# Shaping a minibinder for a bacterial DNA repair protein

The target is a bacterial methylated-DNA--protein-cysteine methyltransferase: MSSIFQSIHKLVAKIPPGRVATYGQIAAMLGVPGGARTVGWAMHGLPEGSEVPWHRVVGAGGLVRLPEFEGKAVQVILLRQEDVEVDGRGRIDLERFQWTAE

The starting minibinder has 81 residues: MSSKSLRFRFANGFRSLYKDLVAFIENSPSLSEEKKEDFKERARSIYKDRFLPRLPSATEENLDEFAEMLDEFKEIRREVQ

The two are predicted to dock like this:
Amino acid sequence: MSSIFQSIHKLVAKIPPGRVATYGQIAAMLGVPGGARTVGWAMHGLPEGSEVPWHRVVGAGGLVRLPEFEGKAVQVILLRQEDVEVDGRGRIDLERFQWTAE
Amino acid sequence: MSSKSLRFRFANGFRSLYKDLVAFIENSPSLSEEKKEDFKERARSIYKDRFLPRLPSATEENLDEFAEMLDEFKEIRREVQ
């Protein structure tokens, strides 16, 4: 696992319950070469049993990007348990829920 | 999509929420140590005695059963508040 992947995982682990971050946001915070795409690959590389809150990372505009058959319902369930509102299209209001880790 | 992918995502997500709940209980400024232990045992029982044994049977058709376990986590968080 590359050091940049480890940095991405560590940052995602800091996202608090009830907040979300976009792939692009994570990439910008770390200055990741390859941007949001590299963050996506790092999230794909999470091992089974990881405590990293993968469900708190969402697509541009607050979209839950997993296809229905890939577990989108699981991500929505996990987010709603933290009182993150997810509409019927899988979209989250970033004005309300985006993580502001300054 | 395979059931393994769904179970994998649920396992990791549920573990994350459980870890966060335990930390939230431990860091409560208003709870006695006895109350902290009581809440942690409730959370542990849900996670270890109910969720983990049932996780291998998770499918798209029975997600509501697992959502109910997470509703209990949410109730604990509200009560610790």
């Amino acid at each position: 696992m590359s050091s940049i992947f480890q940095s991405i995982h560590k940052l995602v682990a800091k996202i608090p319950p009830g907040r979300v971050a976009t792939y692009g946001q994570i990439a910008a915070m770390l200055g990741v070469p390859g941007g949001a795409r590299t963050v996506g690959w790092a999230m794909h590389g999470l091992p089974e049993g990881s405590e990293v809150p993968w469900h708190r990372v969402v697509g541009a505009g607050g979209l839950v990007r997993l296809p229905e058959f890939e577990g989108k319902a699981v991500q929505v369930i996990l987010l709603r348990q933290e009182d993150v509102e997810v509409d019927g299209r899988g979209r989250i209001d970033l004005e309300r829920f985006q993580w502001t880790a300054e | 999509m395979s059931s393994k992918s769904l179970r994998f995502r649920f396992a990791n997500g549920f573990r994350s929420l459980y870890k966060d709940l335990v930390a939230f209980i431990e860091n409560s400024p208003s709870l006695s140590e006895e109350k902290k232990e009581d809440f942690k045992e409730r959370a542990r029982s849900i996670y270890k005695d109910r969720f983990l044994p049932r996780l291998p049977s998770a499918t798209e058709e029975n997600l509501d059963e697992f959502a109910e376990m997470l509703d209990e986590f949410k109730e604990i968080r509200r009560e610790v508040q």

The target's site includes a loop from Leu46 to Pro53, the adjoining Trp54 to Arg56, and a helix bearing Val74, Ile77, Leu78 and Gln81. The binder faces it with helices 1 and 3. All structures here are modelled, and every verdict on binding is a prediction drawn from them, not a measurement.

Each design changes the binder and is compared with the baseline, the best design so far.

## Along the binder's helices

What does leucine in place of Arg15 do on helix 1?

Result: The design scores above the start and becomes the baseline. Arginine's salt bridge to target Glu51 and hydrogen bond to the Gly49 backbone disappear, but leucine rests against both residues. Binder Arg9 also gains a salt bridge to target Glu70. Nonpolar contact apparently suffices at position 15.

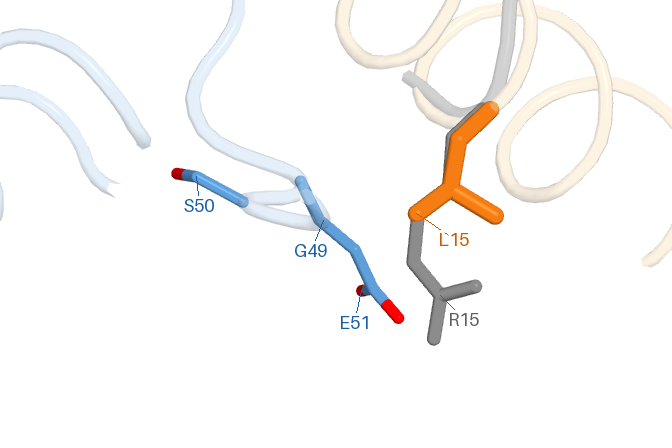
Leucine (orange) in place of Arg15 (gray), with target Gly49, Ser50 and Glu51 in blue. Here and below, any dashes link polar atoms that lie close in one sampled model; the text counts only contacts that most of the models share.

How does arginine in place of Phe14, one residue earlier, fare?

Result: It scores far below the baseline. Phenylalanine only grazes target Leu78, yet the variant cannot be placed reliably. The ring may support the binder's own fold, a role ill suited to a charge.

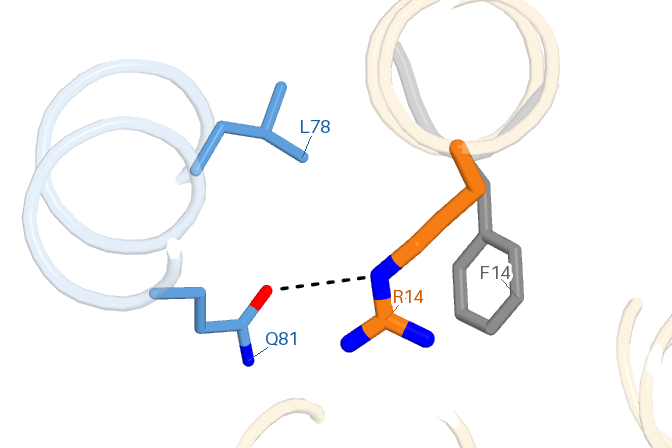
Arginine in place of Phe14, with target Leu78 and Gln81.

What about leucine in place of Ala67 on helix 3?

Result: This too scores far below the baseline. Alanine just reaches target Ile77, and leucine yields no dependable complex, perhaps because there is little room for it.

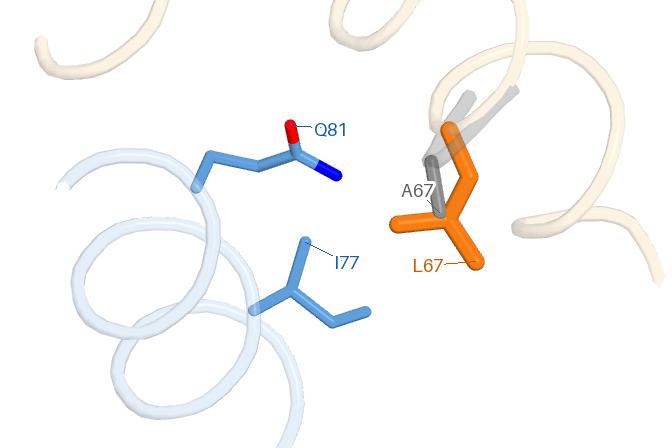
Leucine in place of Ala67, with target Ile77 and Gln81.

## Facing the target's helix

What follows from tryptophan in place of Phe10 on helix 1?

Result: The design scores far below the baseline. Phenylalanine lies against target Val74, whereas tryptophan leaves the binder's position uncertain. Its double ring may be too bulky.

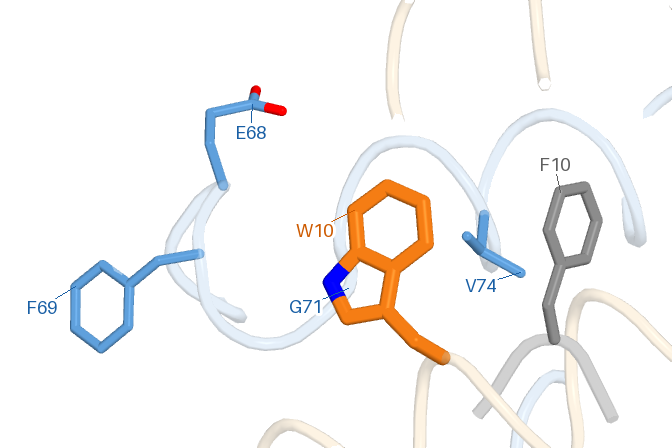
Tryptophan in place of Phe10, with target Glu68, Phe69, Gly71 and Val74.

How does valine in place of Leu17, further along helix 1, compare?

Result: It scores above the baseline and is kept. Leucine touches target His55, Leu78 and Gln81, while valine retains only Gln81. Meanwhile, binder Lys4 gains hydrogen bonds to the target backbone at His44 and Leu46. A shorter side chain may let the binder settle more comfortably.

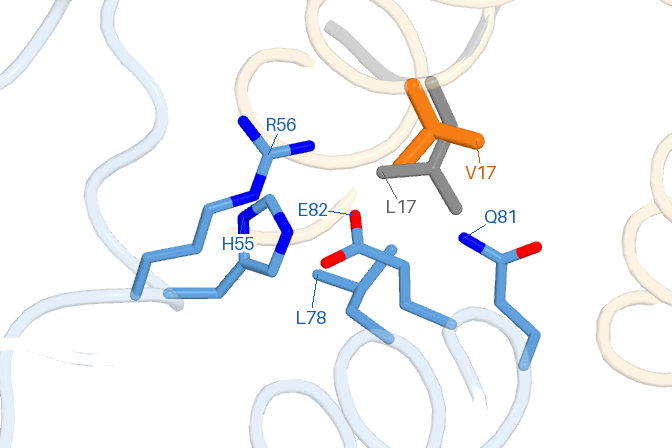
Valine in place of Leu17, with target His55, Leu78 and Gln81.

And arginine in place of the new Val17?

Result: The variant scores far below the baseline, with no trustworthy binding arrangement. A long, charged side chain probably fits poorly where compact valine meets target Gln81.

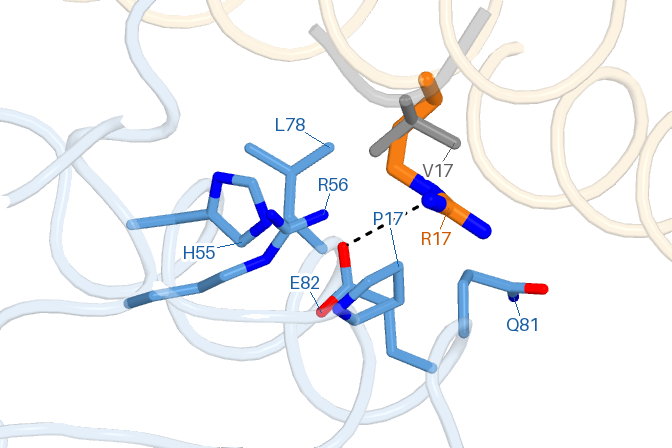
Arginine in place of Val17, with target His55, Arg56, Leu78 and Gln81.

What happens with leucine in place of Phe10?

Result: Scoring above the baseline, this design replaces it. Leucine preserves the contact with target Val74. On helix 3, binder Leu63 moves from target Ile77 to Val74, and binder Ala67 now meets Ile77. Together with the tryptophan result, this suggests that a smaller hydrophobic residue helps the helices nest.

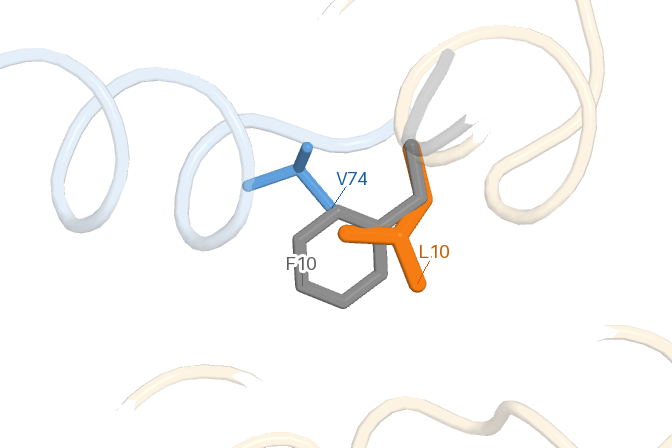
Leucine in place of Phe10, with target Val74.

## The target's loop and the binder's N-terminus

What comes of threonine in place of Asn12 on helix 1, together with aspartate in place of Glu60 in a loop?

Result: The pair scores far below the baseline. Asparagine hydrogen-bonds to the target backbone at Pro47 and Gly49; threonine bonds to target Trp54 instead. The shorter aspartate loses glutamate's bond to the backbone of target Phe69. The binder shifts, and its Arg9 loses a backbone hydrogen bond to Trp54. Either change could be responsible.

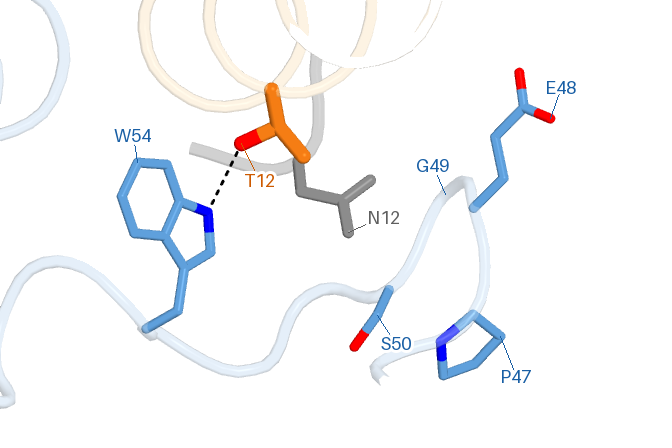
Threonine in place of Asn12, with target Pro47, Gly49 and Trp54.

Does leucine in place of Ser3, in the N-terminal loop, make a difference?

Result: It scores far below the baseline and gives no reliable placement. Serine merely brushes target His44, so the contacts do not explain the drop.

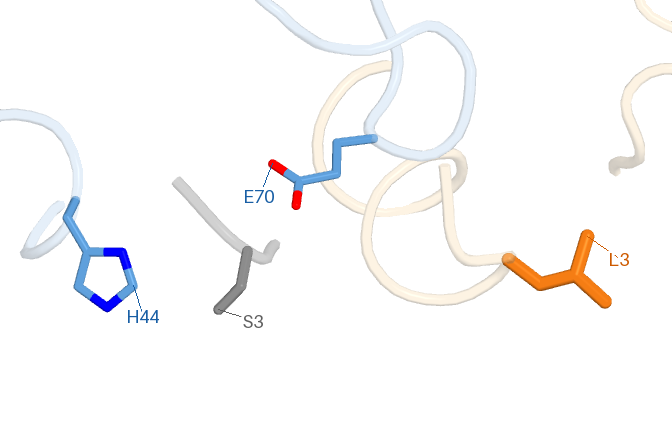
Leucine in place of Ser3, overlaid on the earlier pose, with target His44 and Glu70.

Where does methionine in place of Ser16, on helix 1, leave the design?

Result: The design scores far below the baseline. Methionine keeps serine's contact with target Pro53 and reaches His55 and Arg56, but gives up the hydrogen bond to the target's Glu51 backbone. Binder Arg9 also loses its backbone bond to target Trp54. Extra packing seems a poor trade for these bonds.

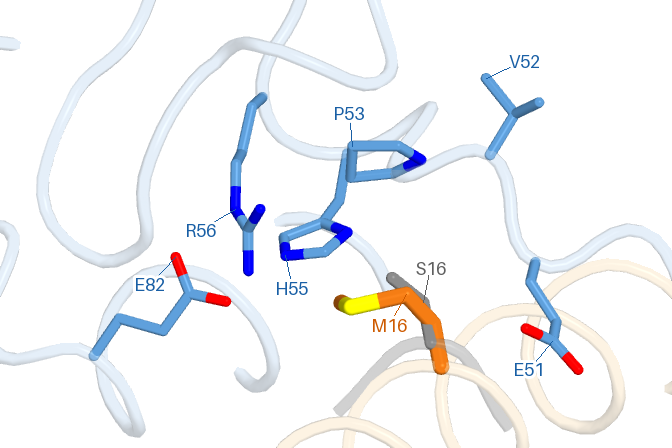
Methionine in place of Ser16, with target Glu51, Pro53, His55 and Arg56.

What is the effect of leucine in place of Ser2, near the binder's tip?

Result: This scores far below the baseline. Serine hardly meets target Glu70, whereas leucine lies on target Val74 in a shifted complex. Binder Phe8 leaves target Pro47, and binder Arg9 and Ser16 lose bonds to the target backbone. The new hydrophobic contact may draw the binder out of register.

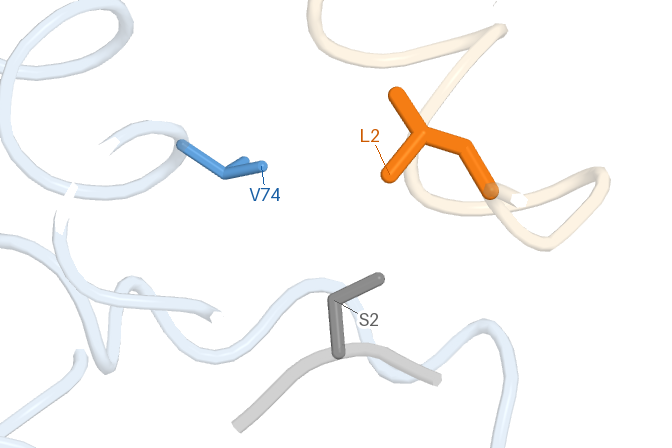
Leucine in place of Ser2, with target Val74 and the old binder overlaid on the new pose.

## The charged rim

How does methionine in place of Asp20 on helix 1 perform?

Result: It scores far below the baseline. Aspartate touches target Pro17 and forms a salt bridge with target Arg56. Methionine finds no lasting partner, and the binder sits differently. The salt bridge appears to outweigh any repulsion from nearby target Glu82.

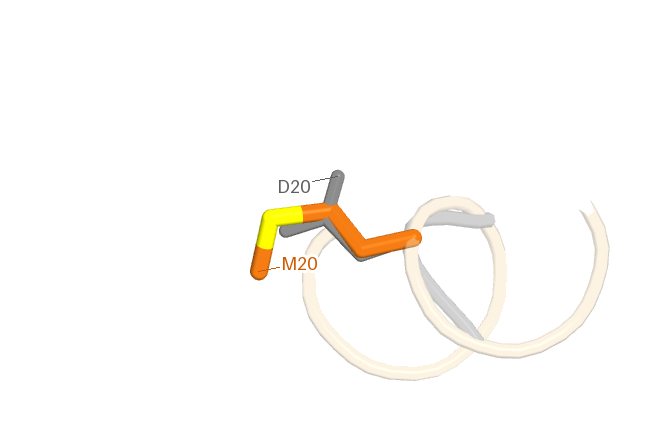
Methionine in place of Asp20, with the old binder overlaid on the new pose.

What of threonine in place of Lys74 on helix 3?

Result: The design scores below the baseline. Lysine leans on target Gln81 and pairs with target Asp83. Threonine hydrogen-bonds to Gln81's backbone and side chain, which apparently does not repay the lost salt bridge.

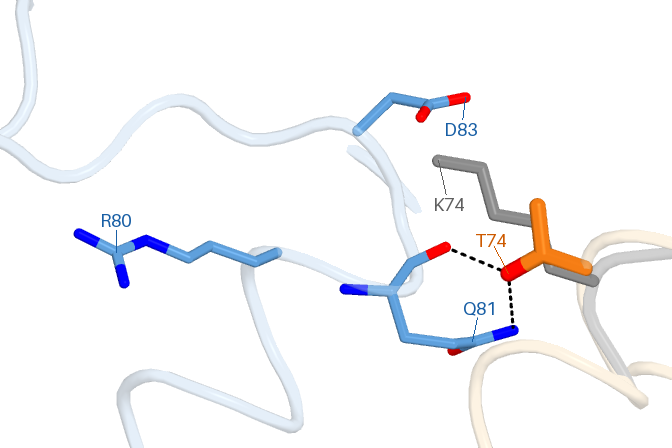
Threonine in place of Lys74, with target Arg80, Gln81 and Asp83.

## Around target Glu48, Glu51 and Gln81

What happens on helix 1 with histidine in place of Phe8 and arginine in place of Lys19?

Result: The pair scores about level with the baseline and is not kept. Histidine trades phenylalanine's packing on target Pro47 for hydrogen bonds to the target backbone at Leu46 and Glu48. Arginine adds a salt bridge to target Glu51, which lysine only touches. The changes may each be neutral or may cancel.

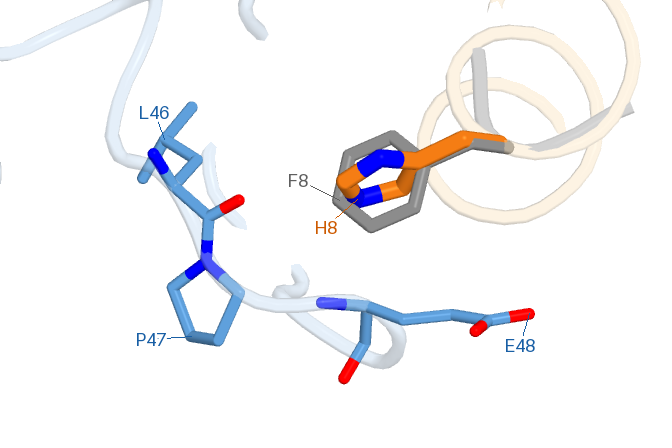
Histidine in place of Phe8, with target Leu46, Pro47 and Glu48.

How does phenylalanine in place of Leu15 compare?

Result: It scores below the baseline. The ring still meets target Glu51 but loses Gly49. Leucine seems to fit this stretch of loop better than either phenylalanine or arginine.

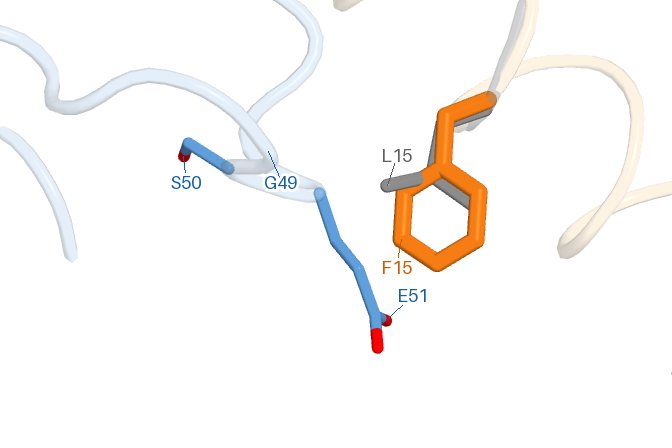
Phenylalanine in place of Leu15, with target Gly49, Ser50 and Glu51.

What does tyrosine in place of Lys19 do?

Result: The variant scores far below the baseline. Both side chains touch target Glu51, and binder Asn12 even gains contact with target Ser50, so the contacts offer no clear explanation. Losing a positive charge beside the glutamate may matter.

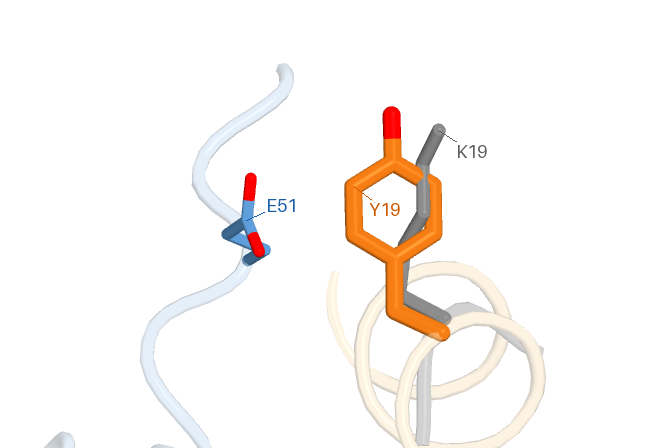
Tyrosine in place of Lys19, with target Glu51.

What about arginine in place of Ala23 on helix 1, with alanine in place of Leu70 on helix 3?

Result: This design scores above the baseline, and both changes are kept. Position 23, previously without a steady partner, forms a salt bridge with target Glu51. Position 70 gives up target Ile77 and Leu78 but retains Gln81, while binder Phe14 and Val17 settle onto Leu78. The gain could come from the charge, the repacking or both.

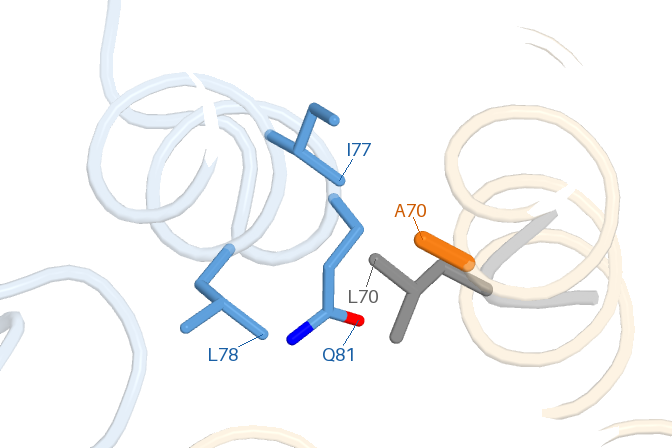
Alanine in place of Leu70, with target Ile77, Leu78 and Gln81.

## The whole interface

That design is the best overall and scores far above the start. It carries Leu10, Leu15, Val17, Arg23 and Ala70.

Its sequence is: MSSKSLRFRLANGFLSVYKDLVRFIENSPSLSEEKKEDFKERARSIYKDRFLPRLPSATEENLDEFAEMADEFKEIRREVQ

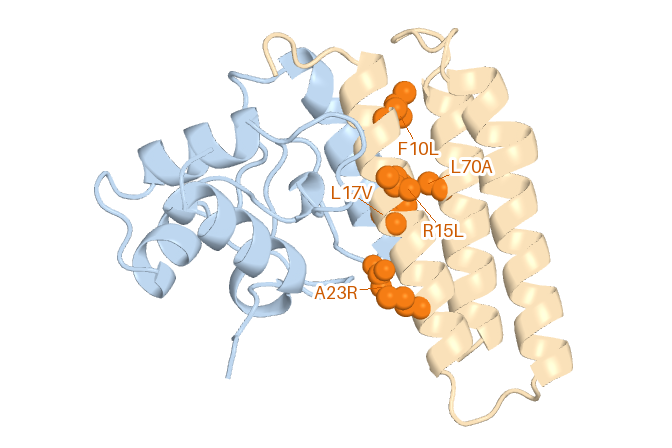
The final complex, with the target pale blue, the binder pale orange and side chains that differ from the start as orange spheres.

Against the target's helix, the predictions favor modestly sized hydrophobic residues on the binder: leucine at 10, valine at 17 and alanine at 67, alongside the retained Phe14. Alanine at 70 is supported only in combination with arginine at 23.

Along the target's loop, they favor leucine at 15 and designs that preserve the hydrogen bonds from binder Asn12 and Ser16 to the target backbone, and from binder Arg9 to target Trp54. At the rim they favor complementary charges: binder Asp20 opposite target Arg56, binder Lys74 opposite target Asp83, and probably positive residues at 19 and 23 near target Glu51.

For predicted binding, the changes to avoid are added bulk at 10, 16 or 67, arginine at 14 or 17, aromatic rings at 15 or 19, leucine at 2 or 3, and loss of the salt bridges at 20 or 74.